Sequence changes in a minibinder against 50S ribosomal protein L18e

Target, 50S ribosomal protein L18e from Nitrososphaerota: MVNEHIVRMARDLRRMSVTHKAPIWKRVSEFALKTAISKRVINVNGIEKLTKDGDVVIFPGKVLGTGDITHNISLFCFDISKTAVSKVTNAGGRILDYKTLTNERPTGTGVILLG

Starting binder: SLSDAEVGLALREFFVAVAIEALSGGGGPVKAAIENSPPEEQPIMRDAAARFAAYLDLVLSTNLSEDKKMEYIKESIRDEVDVVLAEIREARAQ

A model of the two together, with the target as the first chain:
Amino acid sequence: MVNEHIVRMARDLRRMSVTHKAPIWKRVSEFALKTAISKRVINVNGIEKLTKDGDVVIFPGKVLGTGDITHNISLFCFDISKTAVSKVTNAGGRILDYKTLTNERPTGTGVILLG
Amino acid sequence: SLSDAEVGLALREFFVAVAIEALSGGGGPVKAAIENSPPEEQPIMRDAAARFAAYLDLVLSTNLSEDKKMEYIKESIRDEVDVVLAEIREARAQ
């Protein structure tokens, strides 16, 4: 069963890609369209390996809490476990929603899409 | 060469056809409509049709009322017409 939030998010991101001429939001919207068919999963140790301190990061799927993350990131993802939230925030990072992320970085400059 | 208004109307009809084919299980005019487009515009049309069909599937997979689903679908058609028209204009300016 698909949640209405995903439907609204996919539309909003598609529109934001046009408004800001930022293809990254179109790409993230495409991942959201696949949520009912394909589930993407990563653990915090995977994010640790792929990111650096201060990165603004998108993971278009679910983040789970296995492993450690020891540097600061600002993370947007489609779903996240409570354990992963704690580990990211304890390392000094933030968990963002798509509206906050697009308001802070409307053109997507410097945002790393892990896909 | 068609005007922007004429292209917009044709695009609306195109996306309606995509929706009808998706709901009826295929076998409609969408492939022919794409093939009748200028070759440089065909990839744009093909990508847009695939994206809209995926969005339609997403909307239809909710437990929303039929009225609410129709609202999302109609709004998506408007969005896709605007986006594809802009992409076609950009392609023609190249």
């Amino acid at each position: 069963m698909v949640n209405e939030h995903i439907v609204r998010m996919a539309r909003d991101l598609r529109r934001m890609s046009v408004t800001h001429k930022a293809p990254i939001w179109k790409r993230v919207s495409e991942f959201a369209l696949k949520t009912a068919i394909s589930k993407r999963v990563i653990n915090v140790n995977g994010i640790e390996k792929l990111t650096k301190d201060g990165d603004v990061v998108i993971f278009p799927g679910k983040v789970l809490g296995t492993g450690d993350i020891t540097h600061n990131i600002s993370l947007f993802c489609f779903d996240i476990s409570k354990t992963a939230v704690s580990k990211v925030t304890n390392a000094g990072g933030r968990i963002l929603d798509y509206k906050t992320l697009t308001n802070e970085r409307p053109t997507g400059t410097g945002v790393i899409l892990l896909g | 060469s068609l005007s922007d208004a004429e292209v917009g109307l044709a695009l609306r009809e195109f996306f309606v056809a995509v929706a009808i084919e998706a709901l009826s299980g295929g076998g409609g005019p969408v492939k022919a409509a794409i093939e009748n487009s200028p070759p440089e515009e065909q990839p744009i049309m093909r990508d847009a049709a695939a994206r809209f069909a995926a969005y339609l599937d997403l909307v239809l997979s909710t437990n929303l009322s039929e009225d609410k689903k129709m609202e999302y679908i109609k709004e998506s058609i408007r969005d896709e017409v605007d986006v594809v028209l802009a992409e076609i204009r950009e392609a023609r300016a190249q």

All structures and effects on binding described here are computed predictions, not measurements.

1. What does E80D, in helix 4 of the starting binder, do? Result: The modelled interaction gets weaker. Binder E80 forms a salt bridge with target R14, and D80 keeps it. Aspartate is one methylene group shorter, so it may reach the arginine with poorer geometry. The starting binder remains the template, the best design so far on which each new variant is built.

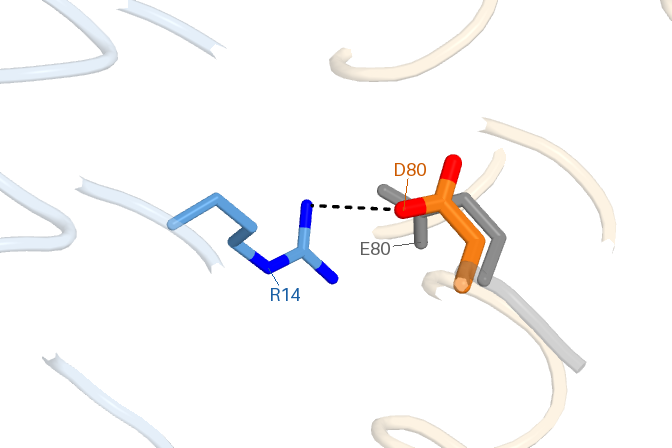
E80D beside target R14, with the old side chain in gray, the new one in orange and target residues in blue. These views use one predicted model apiece and draw its polar contacts as dashes; the description keeps to bonds found in a majority of the models.

2. How does A86R, further along helix 4, fare? Result: It is predicted to strengthen binding greatly. Binder A86 has no lasting contact with the target, and R86 only grazes target V18. Elsewhere, binder E75 gains a salt bridge with target R15, while binder D79 loses its bridge to target R11. These small shifts do not readily explain so large a gain. A86R joins the template.

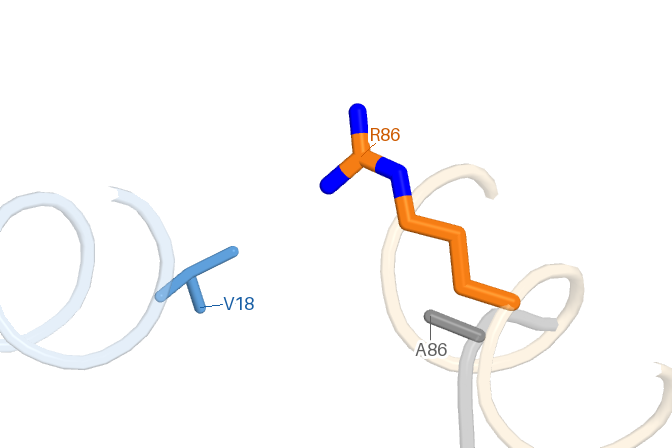
A86R shown with target V18.

3. What follows from R51Y in helix 3? Result: The modelled interaction gets stronger. Binder R51 lies against target R14, its positive charge close to those of target R14 and K26. Y51 fits against target R14, S29, E30 and L33, and hydrogen bonds to S29 and the backbone of A10. Relief from repulsion and a better fit probably outweigh losses elsewhere, including the backbone hydrogen bond between binder S61 and target V2. R51Y is carried forward.

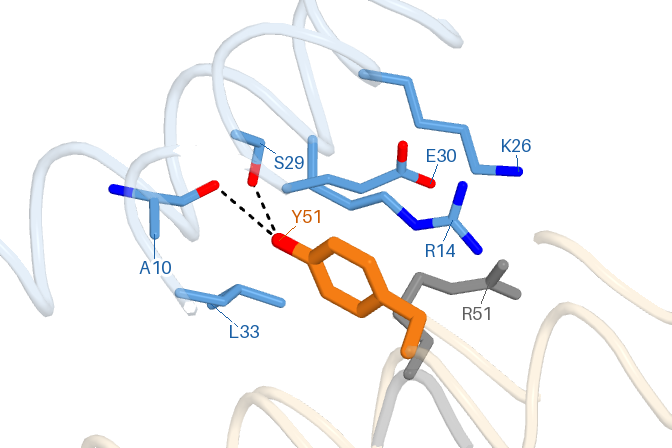
R51Y among target A10, R14, K26, S29, E30 and L33.

4. What is the effect of P29E in helix 2? Result: This change is predicted to weaken binding. Neither proline nor glutamate makes a steady target contact here. Binder R86 loses touch with target V18, but other contacts appear, including a hydrogen bond from binder Y55 to the backbone of target V7. The contacts offer no clear explanation, and the template keeps P29.

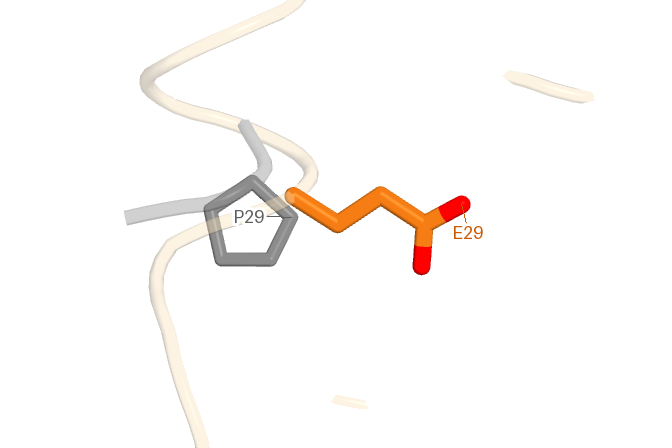
P29E, with no target residue near enough to be drawn.

5. How does the binder respond to Y55A in helix 3? Result: The modelled interaction gets much weaker. In the template, Y55 rests against target V7, A10, R11 and L33. With alanine there, the binder cannot be placed reliably on the target. A methyl group presumably covers too little of this largely nonpolar patch to replace the ring. Y55 stays.

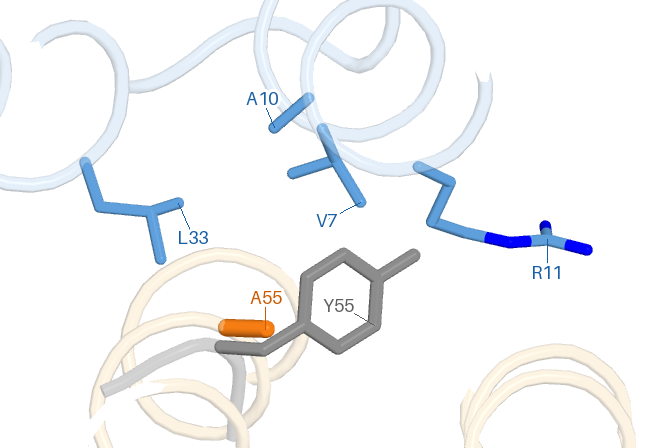
Y55A with target V7, A10, R11 and L33.

6. What happens with Y72R in helix 4? Result: Predicted binding weakens sharply. Binder Y72 hydrogen bonds to target E4 and lies against E4 and V7. R72 forms a salt bridge with E4, but gives up V7 and brings a positive charge near target R8. Binder K68 also loses its own bridge to E4. The new ion pair thus seems merely to displace an existing one, at a cost in packing. The variant is set aside.

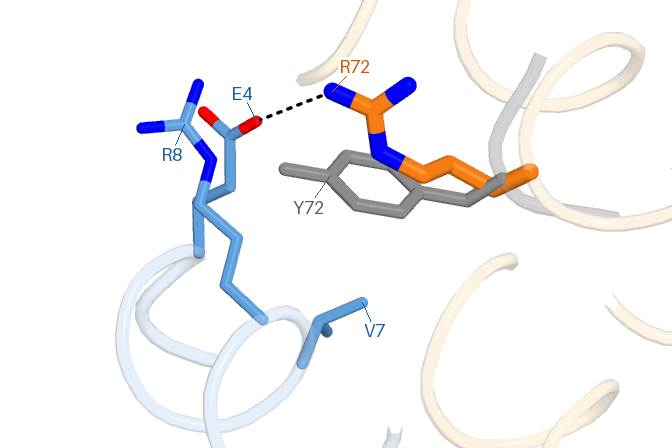
Y72R next to target E4, V7 and R8.

7. What does K68W do in the same helix? Result: It is predicted to weaken binding considerably. Binder K68 forms a salt bridge with target E4, although it also sits near the positive target R8. W68 makes no persistent contact with the target. The ion pair appears to be worth more than any relief from repulsion, and the template retains K68.

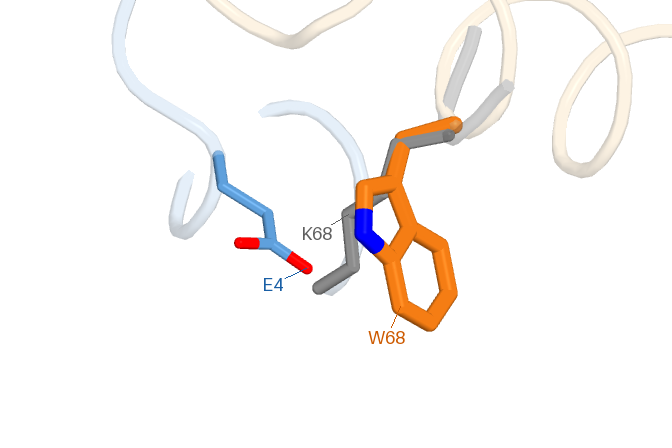
K68W shown with target E4.

8. How does Y55Q in helix 3 compare with the template? Result: The modelled interaction is far weaker. The tyrosine's contacts with target V7, A10, R11 and L33 have no counterpart to examine, because the variant yields no dependable bound arrangement. Glutamine is longer than alanine, but its flexible, polar side chain is probably also a poor substitute for a broad aromatic face. The change is dropped.

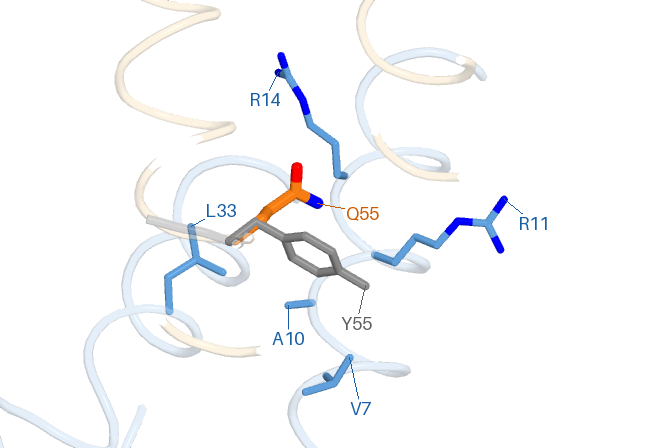
Y55Q laid onto the earlier design's pose, with target V7, A10, R11, R14 and L33.

9. What comes of K68R+Y72E, both in helix 4? Result: Together they are predicted to weaken binding greatly. Binder K68 and Y72 both engage target E4 in the template, whereas the variant's position on the target is uncertain. Glutamate at 72 would remove the ring from target V7 and might repel E4, but neither change is tested alone, so their shares are unknown. Neither is kept.

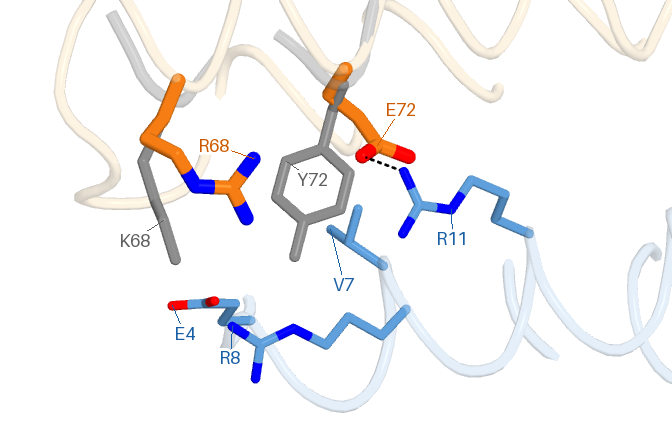
K68R+Y72E with target E4, V7, R8 and R11.

10. What about E41Y+V83A, in helices 3 and 4 respectively? Result: The modelled interaction gets stronger. Binder position 41 has no steady target contact before or after. Binder V83 rests on target R14, while the smaller A83 only brushes R14 and V18. Binder S61 regains its backbone hydrogen bond with target V2, and binder Y72 meets target R8. Binder E75 shifts its packing from target R11 to R15, and binder D79 loses its bridge to R11. A small resettling of the interface may account for the gain, though neither change can be credited alone. Both enter the template.

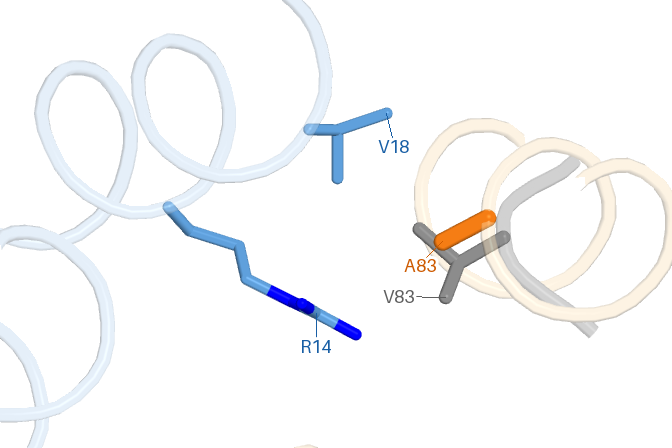
V83A beside target R14 and V18.

11. How does Y51W in helix 3 fare? Result: Predicted binding stays about the same. Like the tyrosine, binder W51 hydrogen bonds to target S29 and lies against target R14 and L33. It trades the hydrogen bond to the backbone of target A10 for packing there, and touches target K26 instead of E30. The site appears to accept either aromatic side chain, each able to donate a hydrogen bond. The template keeps Y51.

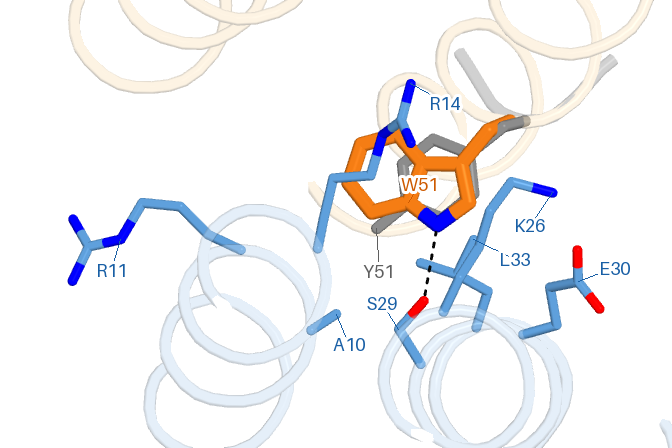
Y51W among target A10, R11, R14, K26, S29, E30 and L33.

12. What does Y55Q do now that the template carries E41Y+V83A? Result: The modelled interaction again gets much weaker. This time the contacts can be compared: binder Y55 spans target V7, R11 and L33, while Q55 reaches only L33. This supports the inference that the ring is needed to cover the whole patch. Y55 is retained.

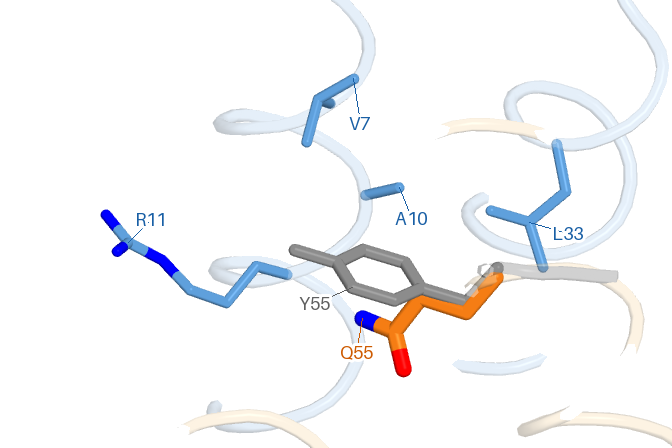
Y55Q with target V7, A10, R11 and L33.

13. What is the effect of E75K+E90H in helix 4? Result: The pair is predicted to weaken binding substantially. Binder E75 forms salt bridges with target R11 and R15, whereas K75 sets a positive charge against R11. Binder E90 pairs with target K21, and H90 has no steady partner. Binder D79 recovers its bridge to R11, apparently too little to compensate. Either change or both could be responsible, and neither is adopted.

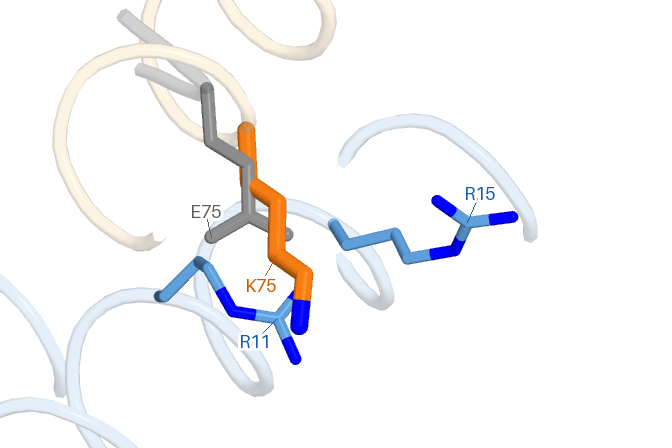
E75K next to target R11 and R15.

14. How does the binder respond to E80R in helix 4? Result: The modelled interaction becomes far weaker. The salt bridge from binder E80 to target R14 gives way to neighbouring positive charges. R14 pairs with binder D47 instead, which does not seem to offset the lost attraction and added repulsion. E80 stays in the template.

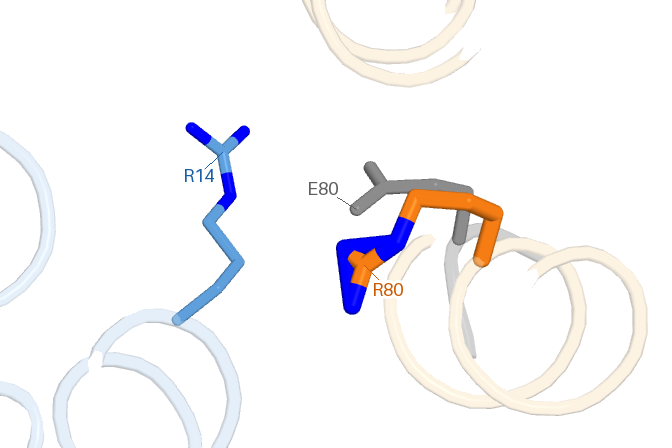
E80R beside target R14.

15. What happens with D79E+E80I, at adjacent positions in helix 4? Result: Binding is predicted to weaken markedly. Binder E79 preserves the packing and salt bridge that D79 makes with target R15, but binder I80 loses hold of target R14. Binder E75 also stops lying against R15. The missing acid at 80 is the likelier cause, given the other variants there, although D79E is never tested alone. The template is unchanged.

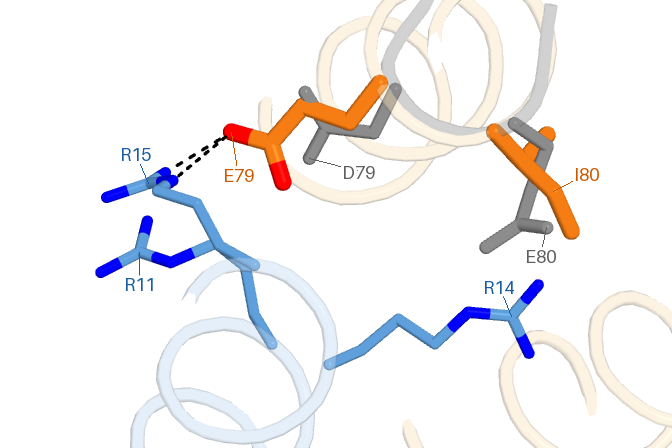
D79E+E80I with target R11, R14 and R15.

16. What does E75R in helix 4 do? Result: The modelled interaction gets much weaker. Binder E75 pairs with target R11 and R15, and with arginine in its place no reliable complex emerges. Lost attraction and repulsion between arginines are a plausible cause, consistent with the variant containing E75K. The change is not kept.

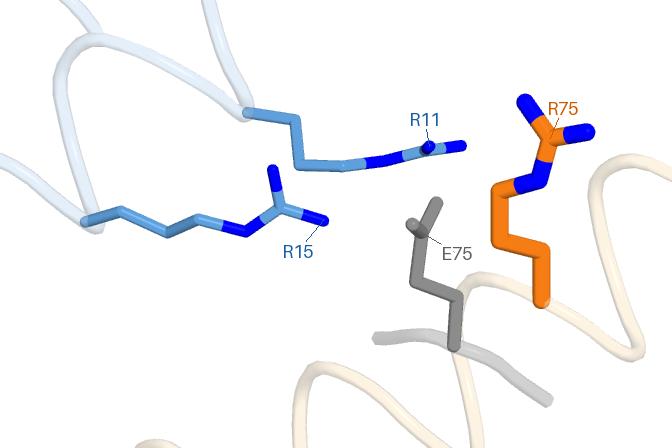
E75R shown with target R11 and R15.

The best design overall is variant 10, which carries E41Y+R51Y+V83A+A86R. It is predicted to bind far more strongly than the starting binder, and its interface is modelled with confidence.

Final binder: SLSDAEVGLALREFFVAVAIEALSGGGGPVKAAIENSPPEYQPIMRDAAAYFAAYLDLVLSTNLSEDKKMEYIKESIRDEVDAVLREIREARAQ

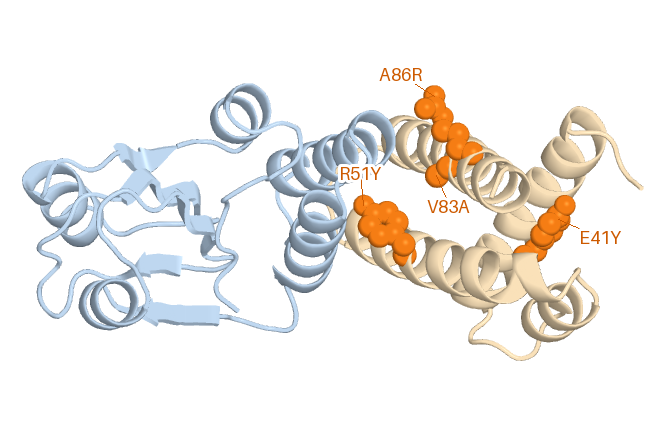
The whole final complex, with the target in pale blue, the binder in pale orange and the side chains that differ from the start as orange spheres.

The predictions favor a binder that lays aromatic and nonpolar side chains over the target surface around V7, A10 and L33. Binder position 55 does best with tyrosine among the residues tried, and binder A54 and L58, never varied, extend this packing. Position 51 suits an aromatic hydrogen bond donor, tyrosine or tryptophan, that reaches target S29. At target E4, the favored arrangement is a salt bridge from binder K68 alongside the ring and hydroxyl of binder Y72.

The predictions also favor acidic residues along binder helix 4, facing the target's positive side chains: binder E75 with target R11 and R15, D79 with R15, E80 with R14, and E90 with K21. The evidence is clearest at 75 and 80, and at 80 glutamate does better than aspartate. Binder R86 and the Y41 and A83 pair are favored too, for reasons the contacts leave unclear. The changes to avoid are positive charges at binder positions 51, 72, 75 and 80, which lie near target arginines, loss of the ring at 55, tryptophan at 68, and glutamate in place of binder P29.